The target is the YdhG-like domain-containing protein from Emticicia.

Target sequence: MMEKNIAVKDIDSYLSFVPEKERIALEELRQQILDLVPDAEEVISYMIPTFKYKGALVGFGYYKTHLSFYFMSSGLRGHFGQDLVGYKHEGSTIHFTADNPLPAEVIRKIVLARIMENEEKAAKKLRVKQAKVIKNKE

Starting minibinder sequence: QSEQEKEVMKQLPKMIENMQKSAEKEKKAAQGEEVEDDDDEDVADFGLAGFKDLFQAFEGYPPQFAQMMQQGINQYEQILQ

Modelled complex:
């Protein structure tokens, strides 16, 4: 039995505990994410690989019966249904396997949508902060 | 291992709090209510399936960790009723 339940410090350590077939699939997913978001911070959060770009962006995990891709957004629930025909999904969680990986086109669509959400949230925070500064000067 | 367990122990209450927040957002969305942005940037909306995935991470840990996660999942389901 693999000891995947050990808390790990980084994504490289996490992947080292994943069997080769699944590890290769997750390394490909990792690279696809980094190609789209070169500035993403890679962390372990919720005990899984997580990518941050102006907040939590996406993540993935290895489990007994499947791999998961997490797009971490309530606002995008249901937006990708046609793209995910053939994949079990609920909320912001998508299950896949090494033998049935997510198409690169689907990964791109999801990651770009999440970048836009995080950028819009950051821009909104800046507008609110600027509005408070203007009021304090009055 | 005990250092690793201490790190998980620190994260677990936050994970459970995030479950409750995620369930409340899902309930509001299902009722047609507007879901406001949360200033906590680390609150991830996994949904029930995602939190059940995360539950598996505790199979090698002391049983109280899995029990706490299961209780959080049960509360999630109850909020959605």
């Amino acid at each position: 039995m693999m000891e995947k339940n050990i808390a790990v410090k980084d994504i490289d350590s996490y992947l080292s505990f994943v069997p080769e077939k699944e590890r290769i699939a997750l390394e490909e997913l990792r690279q696809q994410i980094l190609d789209l978001v070169p500035d993403a911070e890679e962390v372990i959060s919720y005990m899984i690989p997580t990518f941050k770009y102006k907040g939590a962006l996406v993540g993935f995990g290895y489990y007994k019966t499947h791999l998961s891709f997490y797009f971490m957004s309530s606002g995008l629930r249901g937006h990708f249904g046609q793209d995910l025909v053939g994949y079990k999904h609920e909320g912001s969680t998508i299950h896949f396997t090494a033998d049935n990986p997510l198409p690169a086109e689907v990964i791109r669509k999801i990651v770009l949508a999440r970048i836009m959400e995080n950028e819009e949230k950051a821009a909104k925070k800046l507008r609110v902060k600027q509005a408070k500064v203007i009021k304090n000067k009055e | 291992q005990s250092e690793q367990e201490k790190e998980v122990m620190k994260q677990l209450p936050k994970m459970i709090e995030n479950m409750q927040k995620s369930a409340e957002k899902e309930k509001k969305a299902a009722q047609g209510e507007e879901v406001e942005d949360d200033d906590d940037e680390d609150v991830a909306d996994f949904g029930l399936a995602g939190f059940k995935d995360l539950f598996q991470a505790f199979e090698g840990y002391p049983p109280q960790f899995a029990q706490m996660m299961q209780q959080g999942i049960n509360q999630y389901e109850q909020i959605l009723q």

All structures and effects described here are computed predictions, not measurements.

## Mutant 1: position 18

Asn18Asp in the binder's first helix raises predicted affinity and gives the new working design. Both side chains touch and hydrogen-bond to target Tyr46. The charged carboxylate may simply be a better acceptor for the tyrosine hydroxyl.

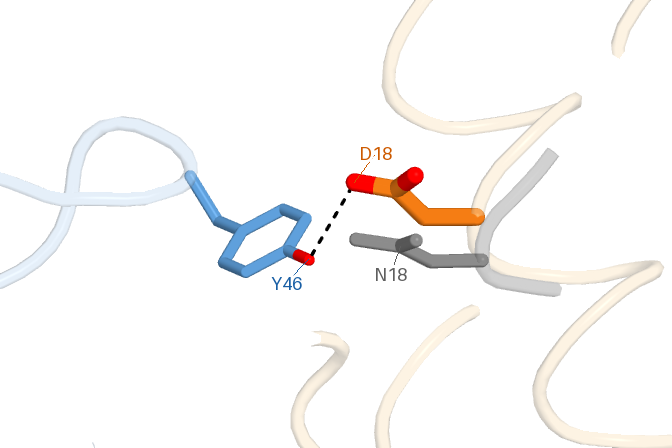
Asn18Asp beside target Tyr46, with the old side chain in gray, the new one in orange and the target in blue. Each close-up shows one of several predicted models, with close polar atoms joined by dashes; the text follows the consensus of the predictions, so the two can differ.

## Mutant 2: position 53

With Asp53Trp in the second helix, the binder is less likely to bind, by the model. Aspartate hydrogen-bonds to target His66, Ser68, Tyr70 and His95, while tryptophan keeps only the bond to His95. A bulky ring seems a poor substitute for a compact acceptor among these polar groups, and Asp53 stays.

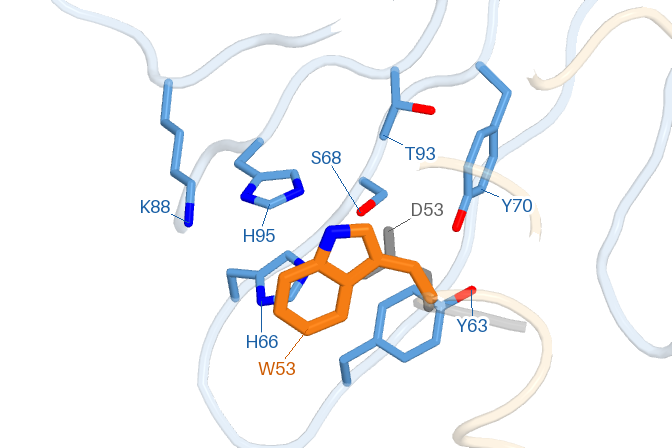
Asp53Trp with target His66, Ser68, Tyr70 and His95.

## Mutant 3: positions 8, 17 and 56

Val8Ile, Glu17Ala and Gln56His together leave predicted affinity about the same and are not kept. Isoleucine still meets target Ile6 and Met47 but loses Ala7, and His56 gives up the contact with target Tyr63. Position 17 has no lasting contact either way.

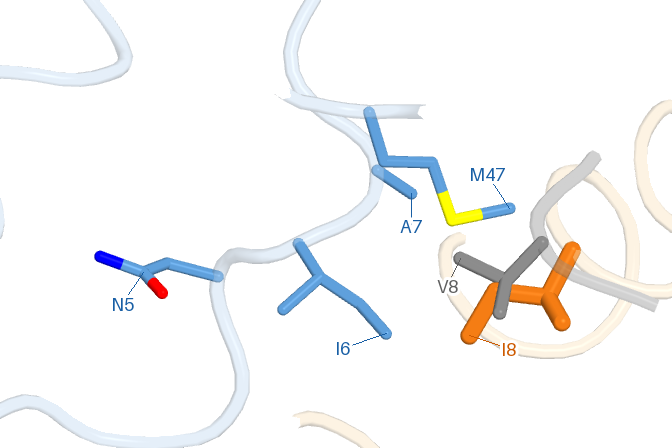
Val8Ile with target Ile6, Ala7 and Met47.

## Mutant 4: position 53

Predicted affinity is lower with Asp53Met. Methionine lies against target Tyr63, Tyr70, Thr93 and His95 but makes none of aspartate's hydrogen bonds. Filling the space apparently cannot replace that polar network, so the working design is unchanged.

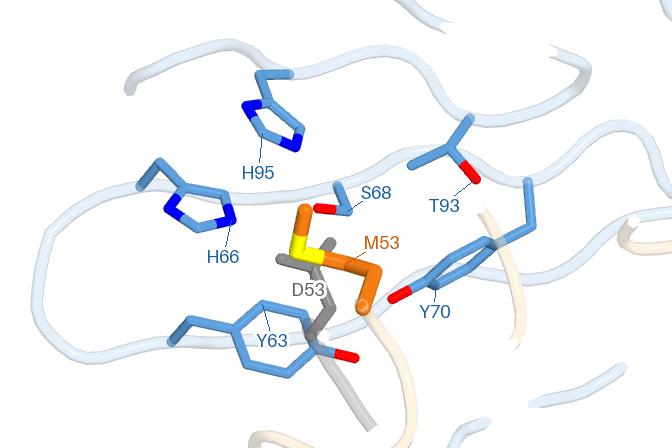
Asp53Met with target Tyr63, Tyr70, Thr93 and His95.

## Mutant 5: position 8

Val8Leu makes binding less likely, by the model, and is dropped. Valine in this first-helix position touches target Ile6, Ala7 and Met47, whereas leucine reaches only Ile6. Binder Ala57 and Tyr61 also lose hydrogen bonds to target Asn5. Branching close to the backbone, as in valine and isoleucine, may fit this spot better.

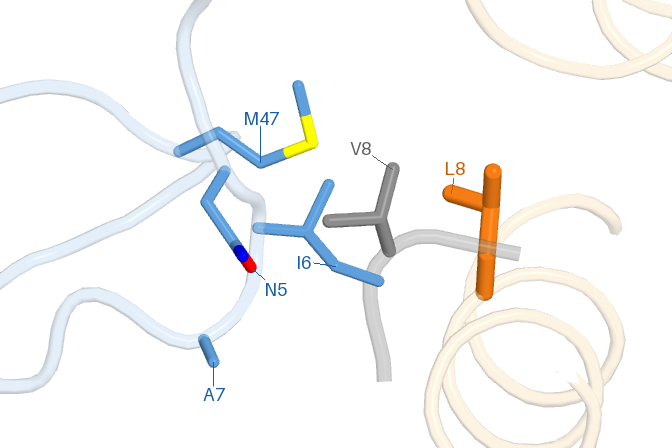
Val8Leu with target Asn5, Ile6, Ala7 and Met47.

## Mutant 6: positions 50, 56 and 57

Gly50Asp, Gln56Gly and Ala57Ser, all in the second helix, give higher predicted affinity and join the working design. Glycine offered only a backbone hydrogen bond to target Thr93; aspartate bonds to the backbone of Ser92 and Thr93 and to the Thr93 side chain. Position 56 loses target Tyr63, and position 57 loses Asn5 and Met47. The new polar contacts are a plausible source of the gain, though Gly50Asp is not tested alone.

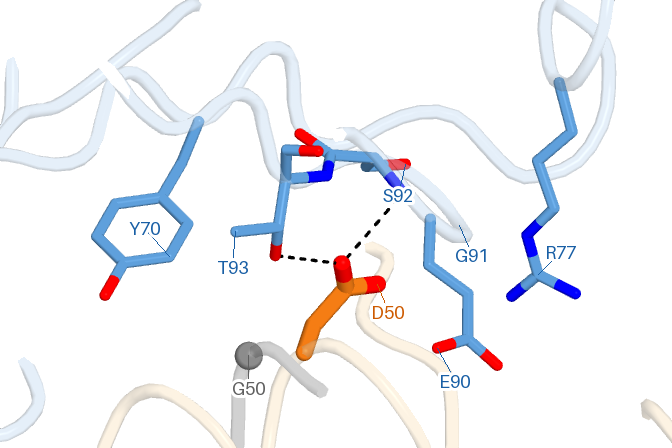
Gly50Asp with target Ser92 and Thr93.

## Mutant 7: positions 37, 45 and 49

The combination of Asp37Ile, Asp45Glu and Ala49Leu lowers predicted affinity and is set aside. In the loop between the binder's helices, Ile37 trades a salt bridge to target Lys121 for contact with Lys124 and Lys125. Glu45 picks up Lys121, but its backbone bond moves from target Ser73 to Met72. Leu49 touches target Glu90, as alanine did. Binder Glu41 also loses its hold on target Gly55, Ala56 and Lys125, so a rearranged loop may be the cost.

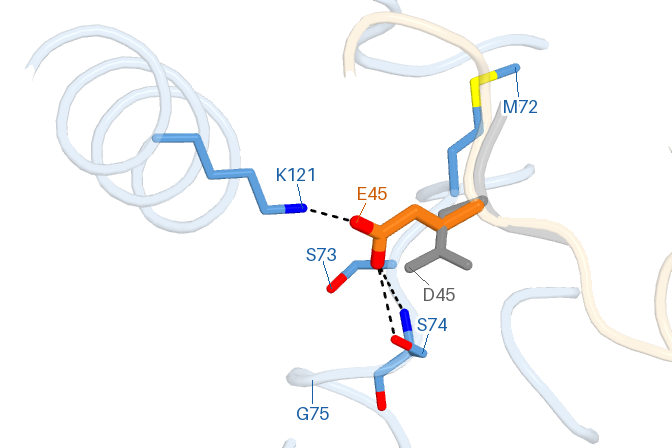
Asp45Glu with target Met72, Ser73, Ser74 and Lys121.

## Mutant 8: positions 13, 15 and 24

A binder carrying Pro13Ala, Met15Phe and Glu24Leu is less likely to bind, by the model, and is not kept. Of these first-helix positions, only 15 steadily touches the target, meeting Tyr46 with either side chain. Binder Val8 loses target Met47 and binder Glu41 loses target Lys125, but the contacts do not single out a responsible mutation.

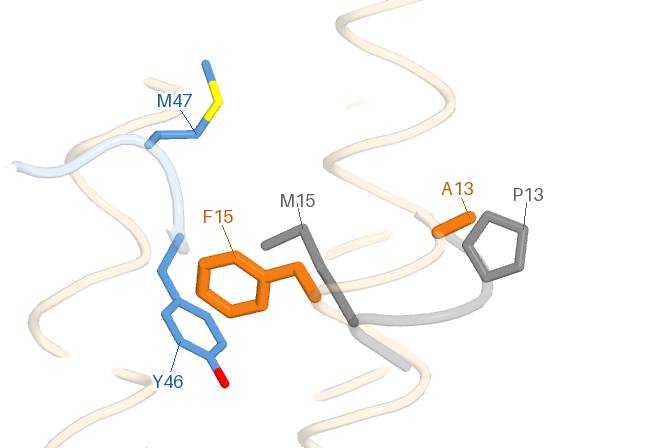
Met15Phe and Pro13Ala, with target Tyr46 and Met47.

## Mutant 9: positions 8, 42 and 54

Val8Ile, Asp42Glu and Leu54Phe bring a much lower predicted affinity, and the working design stands. Each keeps its target partners: Ile6, Ala7 and Met47 for position 8, the Lys52 salt bridge for 42, and Tyr46, Ile48 and Tyr70 for 54. All three side chains grow, so crowding is possible, but the contacts do not explain so large a loss.

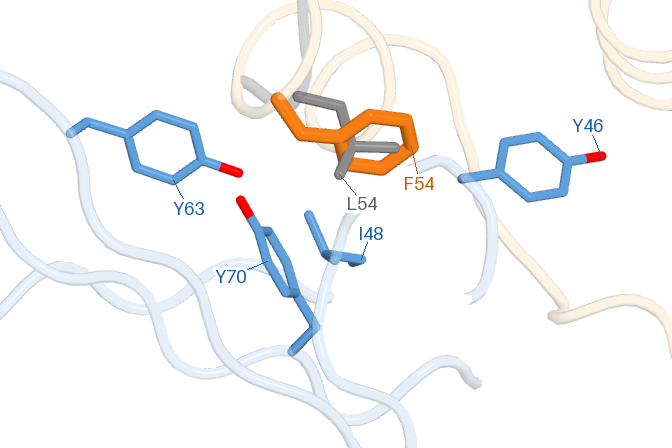
Leu54Phe with target Tyr46, Ile48 and Tyr70.

## Mutant 10: positions 1, 55 and 59

With Gln1Pro, Phe55Leu and Glu59Arg, binding is more likely, by the model, and all three are carried forward. Positions 1 and 55 have no lasting target contact before or after. In the loop following the second helix, Arg59 rests against target Lys64, which glutamate only grazed, and elsewhere binder Phe46 regains target Ile48. Arginine beside lysine is no charge match, so the cause of the gain is unclear.

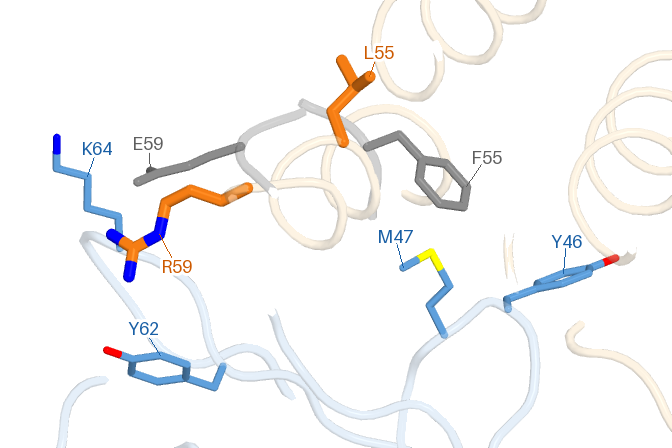
Glu59Arg and Phe55Leu, with target Tyr46, Met47 and Lys64.

## Mutant 11: position 51

Predicted affinity is essentially unchanged by Phe51Tyr, which is not adopted. Either ring sits against target Tyr46 from the second helix, and the added hydroxyl finds no hydrogen-bond partner on the target.

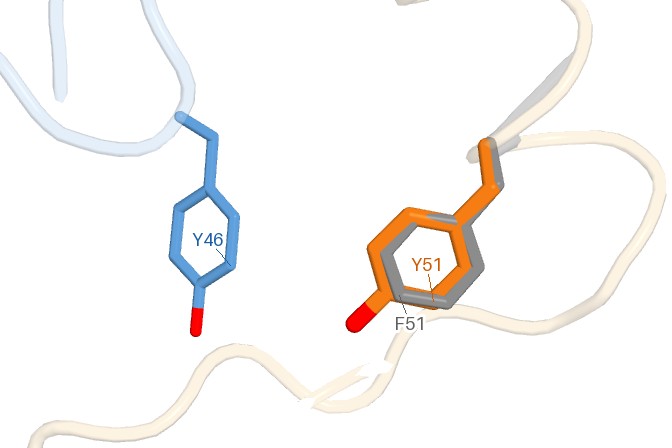
Phe51Tyr beside target Tyr46.

## Mutant 12: position 53

Asp53Met, now on the updated working design, makes the binder far less likely to bind, by the model. The hydrogen bonds to target His66, Ser68, Tyr70 and His95 vanish, and the binder shifts, placing methionine against Lys88, His89, Glu90, Thr93 and His95. Binder Leu54 also leaves target Tyr46. Aspartate appears to help position the helix, and it is retained.

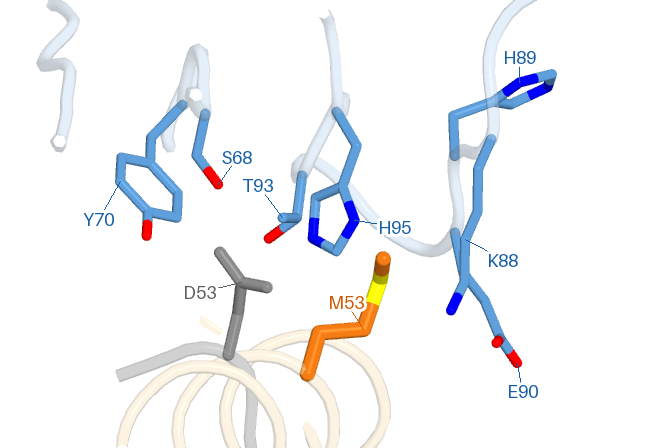
Asp53Met with target Ser68, Tyr70, Lys88, His89, Glu90, Thr93 and His95.

## Mutant 13: position 4

Gln4Glu leaves the binder about as likely to bind, by the model, and is not kept. Near the start of the first helix, glutamine hydrogen-bonds to target Asn5 and touches Ala7, while glutamate only brushes the stretch from Asn5 to Val8. These contacts seem to contribute little.

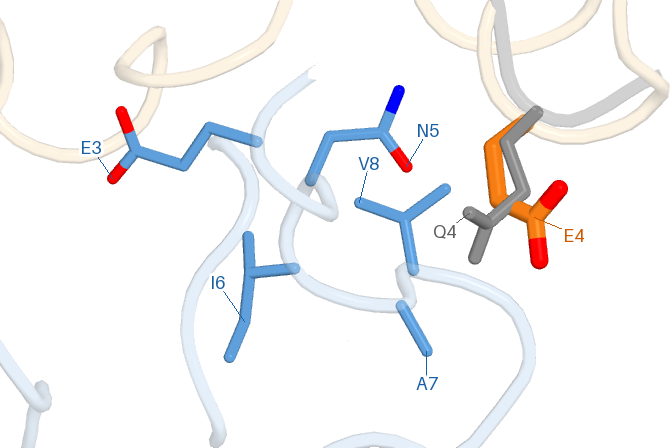
Gln4Glu with target Asn5, Ile6, Ala7 and Val8.

## Mutant 14: positions 10, 45 and 57

Predicted affinity is far lower with Lys10Glu, Asp45Glu and Ser57Pro, and none is retained. Position 10 has no steady target contact either way. Glu45 still engages target Ser73 and Ser74, gaining a backbone bond to the former but losing the bond to the latter's backbone. Pro57 touches target Tyr63 in place of Met47, and binder Arg59 loses target Lys64. Proline may distort the end of the second helix, though its effect is not isolated.

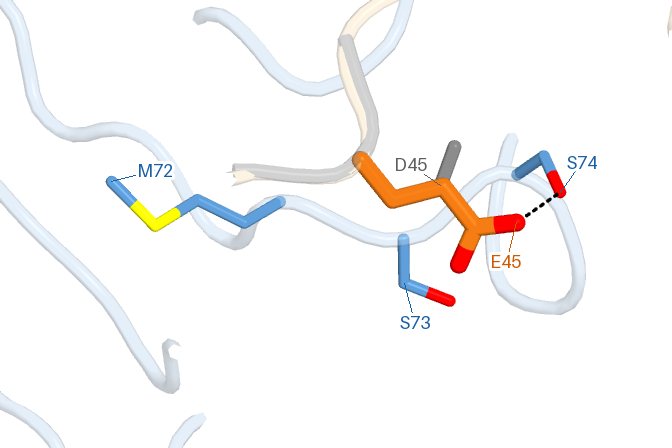
Asp45Glu with target Met72, Ser73 and Ser74.

## Mutant 15: positions 42, 58 and 61

Asp42Glu, Phe58Met and Tyr61Lys together make binding less likely, by the model, and are discarded. Glu42 preserves the salt bridge to target Lys52, and Met58 still meets target Met47. Lys61 also touches Met47, but lacks tyrosine's contact with target Asn5 and its hydrogen bond to the Ile6 backbone. A looser grip on the target's N-terminal segment may contribute.

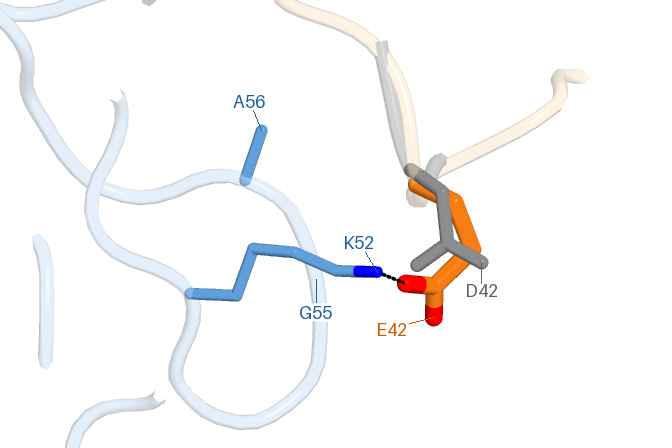
Asp42Glu with target Lys52, Gly55 and Ala56.

## Mutant 16: positions 45, 49 and 60

Asp45Gln, Ala49Lys and Gly60Gln yield lower predicted affinity and are not kept. Gln45 retains the hydrogen bonds to target Ser74 and adds a backbone bond to Met72. Lys49 touches target Glu90 without forming a salt bridge, and position 60 remains at the fringe near target Asn5. Binder Phe46 loses target Ile48, but no single cause stands out.

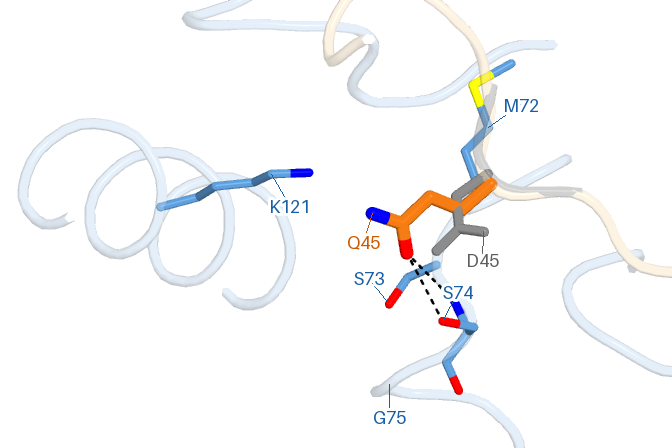
Asp45Gln with target Met72, Ser73 and Ser74.

## The resulting design

Mutant 10 is the best design overall, with a confidently modelled interface and much higher predicted affinity than the start. It carries Gln1Pro, Asn18Asp, Gly50Asp, Phe55Leu, Gln56Gly, Ala57Ser and Glu59Arg.

Final sequence: PSEQEKEVMKQLPKMIEDMQKSAEKEKKAAQGEEVEDDDDEDVADFGLADFKDLLGSFRGYPPQFAQMMQQGINQYEQILQ

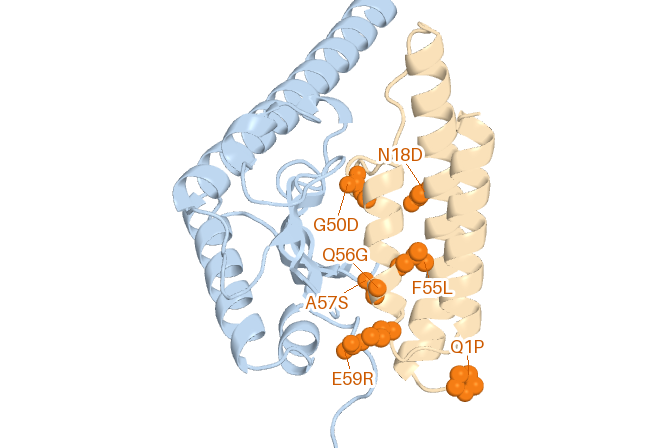
The final complex, with the target in pale blue, the binder in pale orange and side chains that differ from the start as orange spheres.

## What this target wants

The predictions favor short acidic side chains at the target's polar sites. The clearest case is binder Asp53, bonded to target His66, Ser68, Tyr70 and His95. Binder Asp18 suits target Tyr46, and binder Asp50, supported only as part of a combination, engages target Ser92 and Thr93. In the binder's central loop, Asp37, Glu41 and Asp42 pair with target Lys121, Lys125 and Lys52 respectively, while Asp45 holds target Ser74.

The modelled nonpolar interface centers on target Tyr46, Met47 and Ile48. Binder Met15, Phe46, Leu54 and an aromatic ring at 51 gather around Tyr46, while binder Val8, Phe58 and Tyr61 cover Met47.

The predictions argue most directly against tryptophan or methionine at binder position 53 and leucine at 8. Longer side chains at 42 and 45, phenylalanine at 15 or 54, proline at 57 and lysine at 61 also call for caution, although each appears only in combinations that lower predicted affinity.